Student: The target is an HTH hxlR-type domain-containing protein from Kibdelosporangium sp. MJ126-NF4, and the starting design is a 71-residue minibinder.

Target: MTGWSLPHQQAVSEAVNLLKGKWTLPVLAALALGERQNKDILTSINSHIASTDGDSNALSHRVLTDTLQRATEDGLIERNAEHGTFGAVRYRLTTKGRSLLRAIFPLAKWGLQYYGPS

Starting design: MSKEEVKELIEEVVEIVEKIMPGNPEYVQEMKDWAEEVIENLDDASEEERERAEDRANAFFAYALNSLMNQ

This is the structural model for those sequences.
Amino acid sequence: MTGWSLPHQQAVSEAVNLLKGKWTLPVLAALALGERQNKDILTSINSHIASTDGDSNALSHRVLTDTLQRATEDGLIERNAEHGTFGAVRYRLTTKGRSLLRAIFPLAKWGLQYYGPS
Amino acid sequence: MSKEEVKELIEEVVEIVEKIMPGNPEYVQEMKDWAEEVIENLDDASEEERERAEDRANAFFAYALNSLMNQ
């Protein structure tokens, strides 16, 4: 029996599942150049969303908190809280998170070749 | 990545993001301004600076892709 075993299939499935989150990529992108507090991540993401009356596409604080928790659990970002002080929780990309960002571009180039606008 | 490879990546990202984010000209202009500055200084960039440029290019792309997917 050659080819992919069950552990290989599970690893690929895990990687694909990381791309399912609506806000995962925006959060990683917001952290690409350095640490940020959650309020700064929220502002960065929402400042780039077009304002329309009919859209519910703005990121809420609760959804951001959930997204940050999942990204931390997945090892894409790390959370750093200051000891003995109020308010200064900061997030930054891990090596895994940065490499995920780098991995997306070749896939998107492939998609644009076959499905993109001309 | 070599400086030639980084330059090529940045140029490809700019071209693609322009195509997929026509409704956010400020974001596209921010990316173009950044790209011009990085490319202008690329001959003097350290390996670490080139890696950060690669990360930034991919971040511009990832944000644009996510905006497209969620419209």

How does the binder sit?

Tutor: Its first helix lies against the target's Phe105, Lys109 and Leu112, and its second reaches His48. Its third supplies most of the interface, spanning target residues from Lys22 to Leu33 and from Arg98 to Ala108. All structures and outcomes here are computed, not measured, so real binding may differ.

Student: Is the binder's tyrosine 27 to phenylalanine mutant predicted to bind more strongly?

Tutor: Yes, modelled binding is stronger, and this becomes the working design. Either ring rests against the target's His48. With the hydroxyl gone, binder Tyr63 gains contact with target Ala29 and hydrogen bonds to Ser44 and the Ala30 backbone, so the benefit may be indirect.

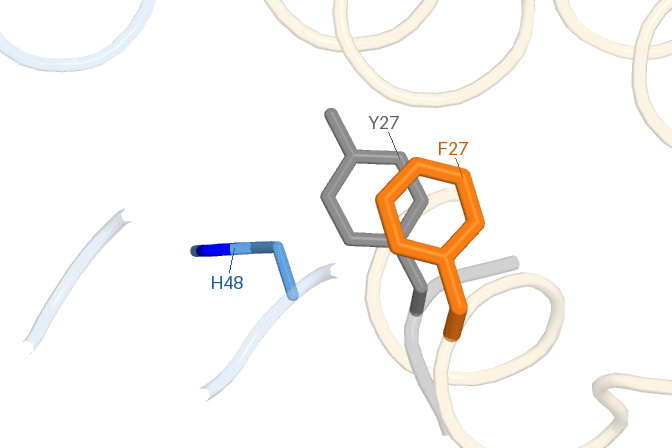
Tyrosine 27 to phenylalanine beside target His48, with the old side chain gray, the new one orange and target residues blue. Throughout, dashed lines are the polar contacts of just the one model drawn; the text counts only contacts that most of the models share.

Student: Does glutamate 54 to proline make the binder stick better?

Tutor: No, predicted binding is worse. Glu54 forms a salt bridge with the target's Arg102, whereas proline makes no lasting contact. Proline removes the charge and may also strain the third helix.

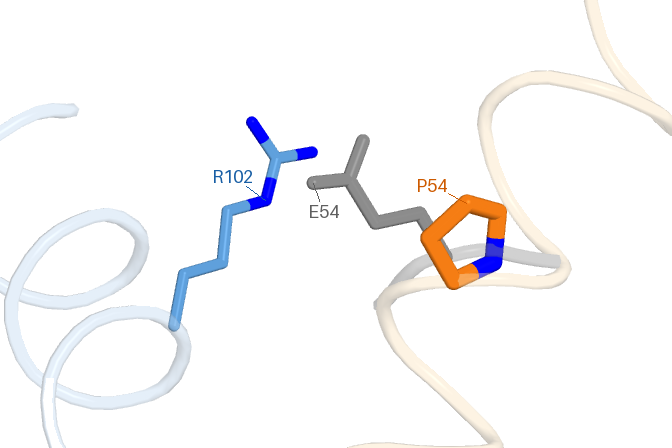
Glutamate 54 to proline, with target Arg102.

Student: In what direction, if any, would glutamate 12 to arginine move binding?

Tutor: Sharply downward, in the prediction. Glu12 lies against target Phe105 and pairs with Lys109. The mutant cannot be placed reliably, so repulsion between arginine and that lysine is only a plausible explanation.

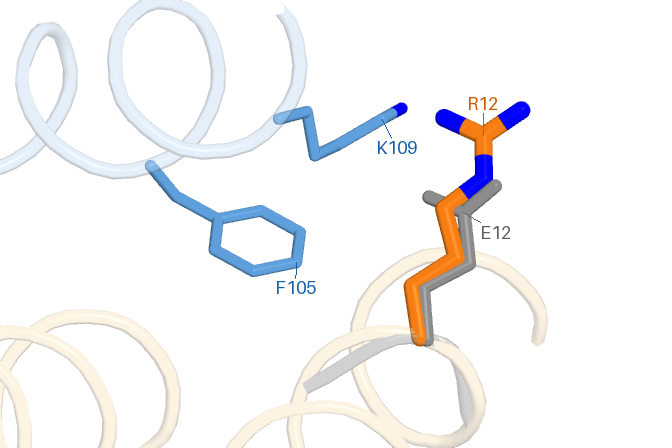
Glutamate 12 to arginine, overlaid on the earlier design's pose, with target Phe105 and Lys109.

Student: Is glutamate 54 to lysine neutral for binding?

Tutor: No, it is predicted to be very detrimental. A positive charge replaces the acidic partner of target Arg102, probably turning attraction into repulsion, though the mutant's position is too uncertain to describe its contacts.

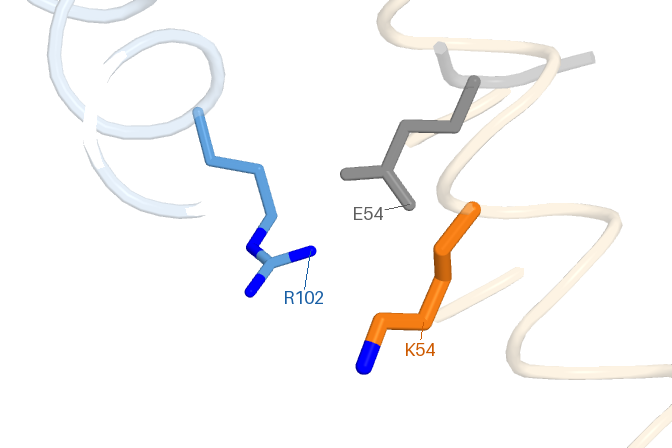
Glutamate 54 to lysine, with target Arg102.

Student: Is the leucine 65 to phenylalanine mutant expected to bind more strongly?

Tutor: No, it appears comparable in the model, so leucine stays. Leu65 only grazes the target's Leu25 and Ile104. Phenylalanine settles against both, but that extra nonpolar contact brings no evident gain.

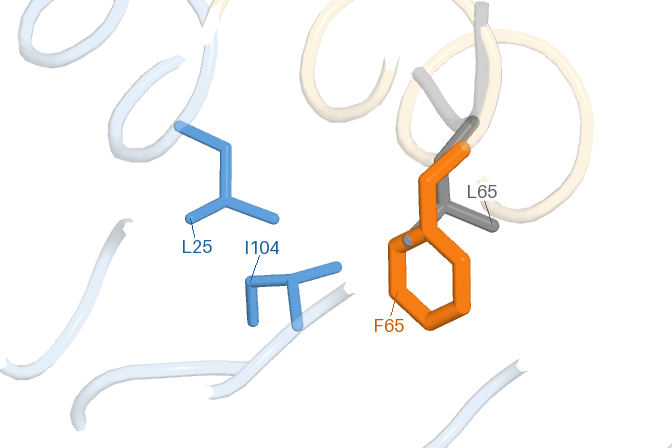
Leucine 65 to phenylalanine, with target Leu25 and Ile104.

Student: Does tyrosine 63 to phenylalanine improve the binder's hold?

Tutor: No, predicted binding stays roughly where it is, and tyrosine is kept. The ring still meets target Pro26, Ala29, Ala30, Ile45 and His48. The hydrogen bonds to Ala30 and Ser44 disappear, as does one from binder Glu30 to target His48, suggesting that the ring matters more than its hydroxyl.

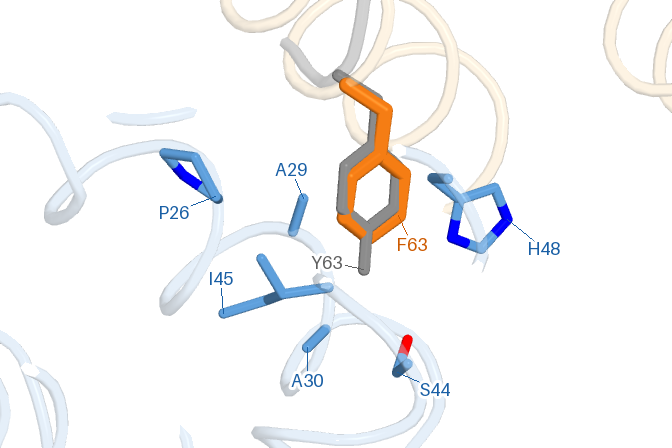
Tyrosine 63 to phenylalanine, with target Pro26, Ala29, Ala30, Ser44, Ile45 and His48.

Student: Which way, if any, would asparagine 58 to valine shift binding?

Tutor: Downward, by prediction. Both residues contact target Leu101 and Arg102. Binder Ile16 and Ile20 gain contacts, but Tyr63 loses target Pro26 and its bond to Ala30. A nonpolar side chain that branches near the backbone may suit this helical site poorly.

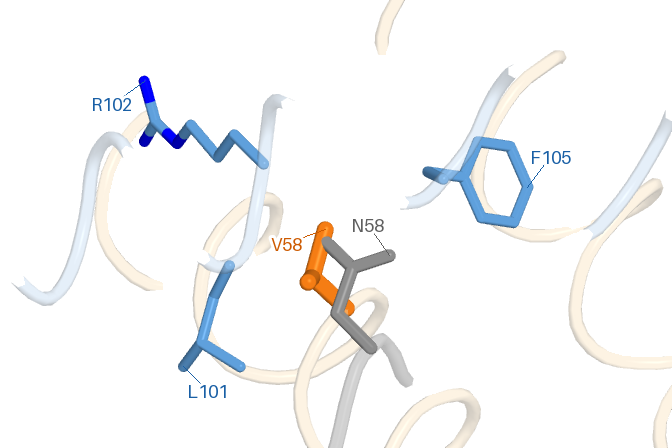
Asparagine 58 to valine, with target Leu101, Arg102 and Phe105.

Student: Is glutamate 54 to leucine a neutral mutation?

Tutor: No, it harms computed binding. Leucine only brushes target Arg102. Binder Glu51 picks up a salt bridge to that arginine, apparently without compensating, and Glu30 loses its bond to target His48. Since leucine suits helices, the missing negative charge is the likely problem shared by these Glu54 replacements.

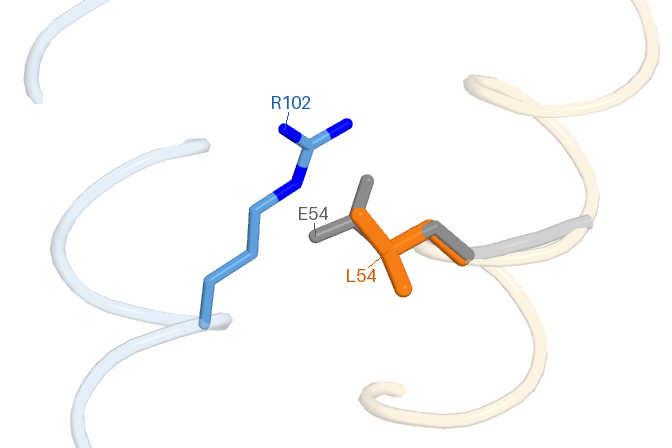
Glutamate 54 to leucine, with target Arg102.

Student: Is the leucine 65 to glutamine mutant predicted to bind more tightly?

Tutor: No, modelled binding is weaker. Glutamine meets target Ala108 instead of skimming Leu25 and Ile104, and the binder shifts. Despite new contacts with target Lys109 and Leu33, binder Phe27 and Glu30 lose hold of His48, and Ile16 of Leu112. A polar amide may be a poor match for this greasy patch.

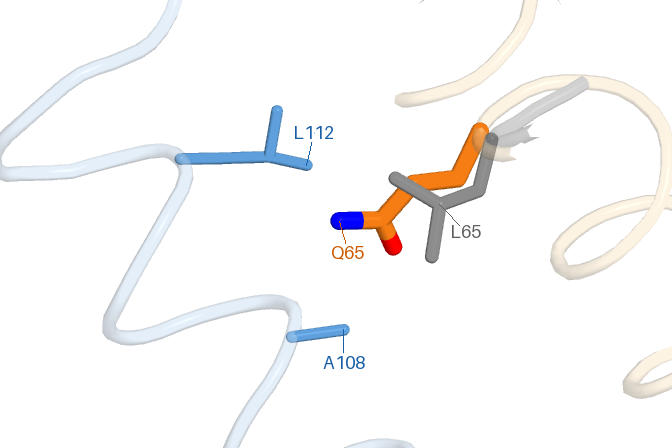
Leucine 65 to glutamine, with the old binder overlaid on the new pose, beside target Ala108 and Leu112.

Student: Does asparagine 66 to histidine make the binder stick better?

Tutor: Yes, predicted binding improves greatly, and His66 joins Phe27 in the working design. Histidine keeps asparagine's hydrogen bond to the target's Lys22 backbone and its contact with Pro26, while adding packing against Lys22, Trp23 and Ile49. The ring seems to fill more space without sacrificing the polar bond.

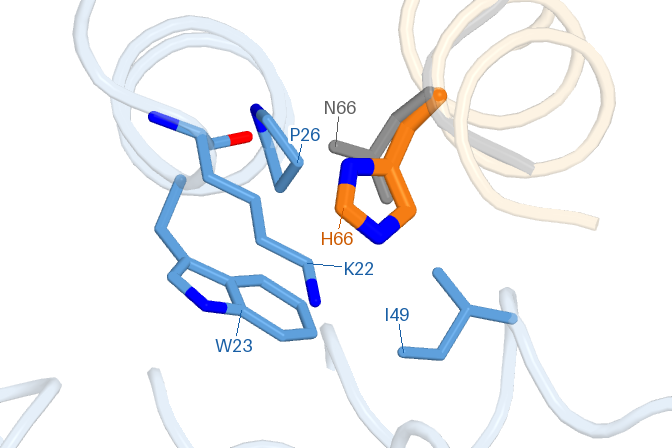
Asparagine 66 to histidine, with target Lys22, Trp23, Pro26 and Ile49.

Student: Where, if anywhere, would leucine 65 to valine take binding?

Tutor: Downward, the model suggests. Valine loses even leucine's light touch on target Leu25 and Ile104, probably because it is too short. Hydrogen bonds from binder Glu30 and Arg52 to target His48 and Leu33, respectively, also go.

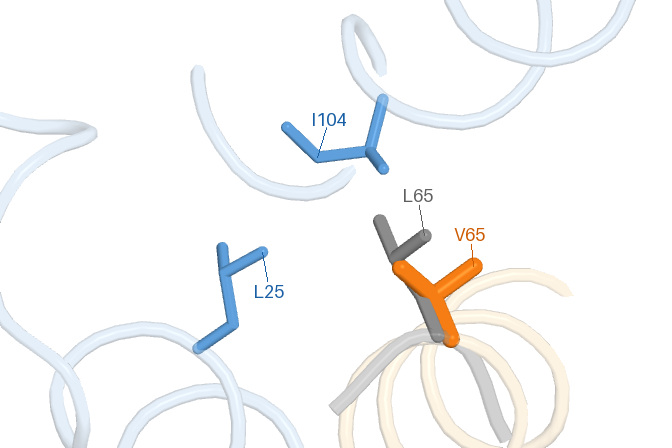
Leucine 65 to valine, with target Leu25 and Ile104.

Student: Is phenylalanine 61 to tryptophan neutral as far as binding goes?

Tutor: No, it is expected to be detrimental. Both rings lie against target Ile104, Phe105 and Ala108, so the contacts do not explain the drop. Tryptophan may simply be too bulky.

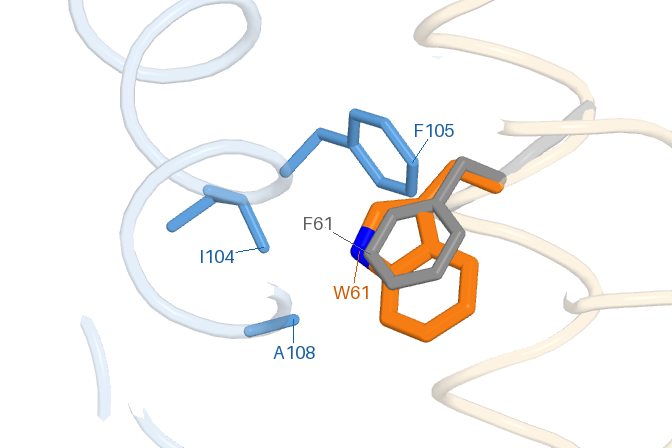
Phenylalanine 61 to tryptophan, with target Ile104, Phe105 and Ala108.

Student: Is the phenylalanine 61 to valine mutant predicted to bind more strongly?

Tutor: No, it appears weaker in the prediction. Valine keeps target Ile104 and Phe105 but no longer reaches Ala108. Binder Asn24, Asn58 and Leu65 gain contacts, while His66 loses target Ile49. With larger and smaller replacements both faring worse, phenylalanine seems well sized here.

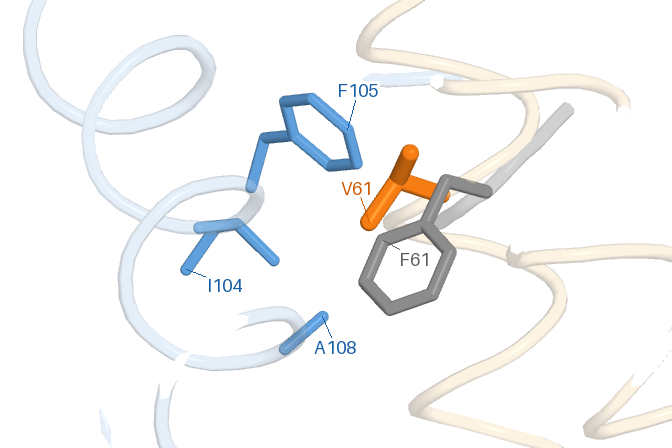
Phenylalanine 61 to valine, with target Ile104, Phe105 and Ala108.

Student: Does asparagine 58 to histidine help the binder hold on?

Tutor: Yes, it improves computed binding, and His58 enters the working design. Asn58 at this stage only skims target Leu101, Arg102 and Phe105. Histidine rests on Arg102 and hydrogen bonds to its backbone, while binder Asn24 gains a bond to target Ser51. Longer reach with a polar group, which valine lacks, may explain it.

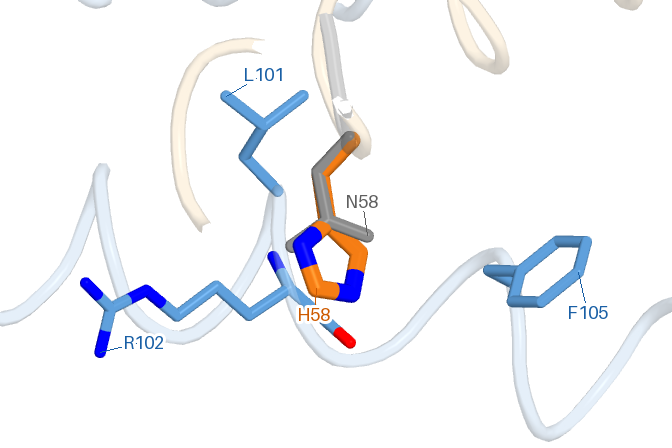
Asparagine 58 to histidine, with target Leu101, Arg102 and Phe105.

Student: In what direction, if any, would tyrosine 63 to lysine move binding?

Tutor: Steeply downward, as modelled. Lysine retains target Ala29 and the bond to Ser44, but gives up Pro26, Ile45, His48 and the bond to Ala30. Binder Asn24 and His66 also lose target Ser51 and Ile49, respectively. Since phenylalanine is tolerated, the missing ring is the likely cause.

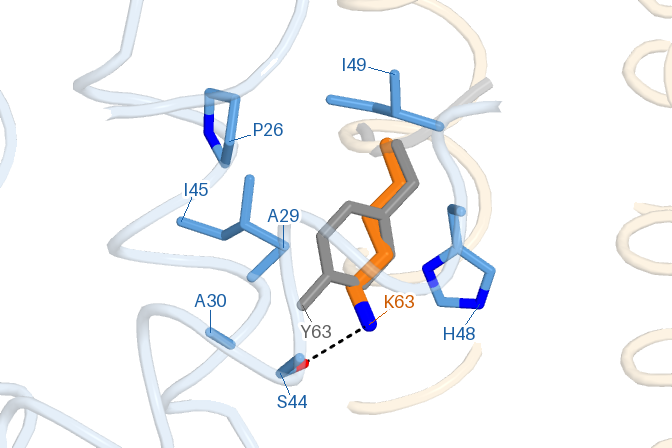
Tyrosine 63 to lysine, with target Pro26, Ala29, Ala30, Ser44, Ile45, His48 and Ile49.

Student: Is valine 13 to isoleucine a neutral change?

Tutor: Yes, it is predicted to be neutral, so valine stays. Either side chain touches target Phe105. Binder Glu12 adds packing against target Lys109, and Asn24 swaps its bond from target Ser51 to the Ala50 backbone, with no clear net effect.

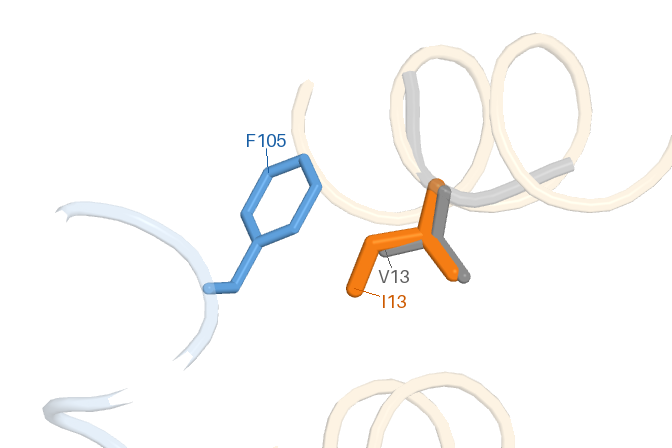
Valine 13 to isoleucine, with target Phe105.

Student: Which design comes out best overall?

Tutor: The one combining tyrosine 27 to phenylalanine, asparagine 66 to histidine and asparagine 58 to histidine. It is predicted to bind far better than the start, with a confidently modelled interface.

Final design: MSKEEVKELIEEVVEIVEKIMPGNPEFVQEMKDWAEEVIENLDDASEEERERAEDRAHAFFAYALHSLMNQ

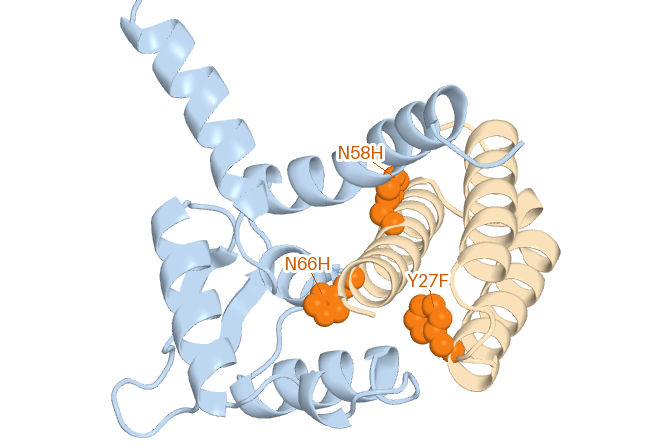
The whole final complex, with the target pale blue, the binder pale orange and side chains that differ from the start as orange spheres.

Student: What does this target want from a binder?

Tutor: The predictions favor acidic residues at binder positions 12 and 54, facing target Lys109 and Arg102. They favor phenylalanine at 27 against target His48, phenylalanine at 61 against Ile104, Phe105 and Ala108, and tyrosine or phenylalanine at 63 near Pro26 and Ile45. Histidines at binder positions 58 and especially 66 combine packing with hydrogen bonds to the target's backbone.

Position 65 appears to need a sizeable nonpolar side chain, though extra bulk there or at 13 brings no clear gain. The predictions argue against reversing either acidic charge, neutralizing 54, resizing 61, removing the ring at 63, placing valine at 58, or making 65 short or polar.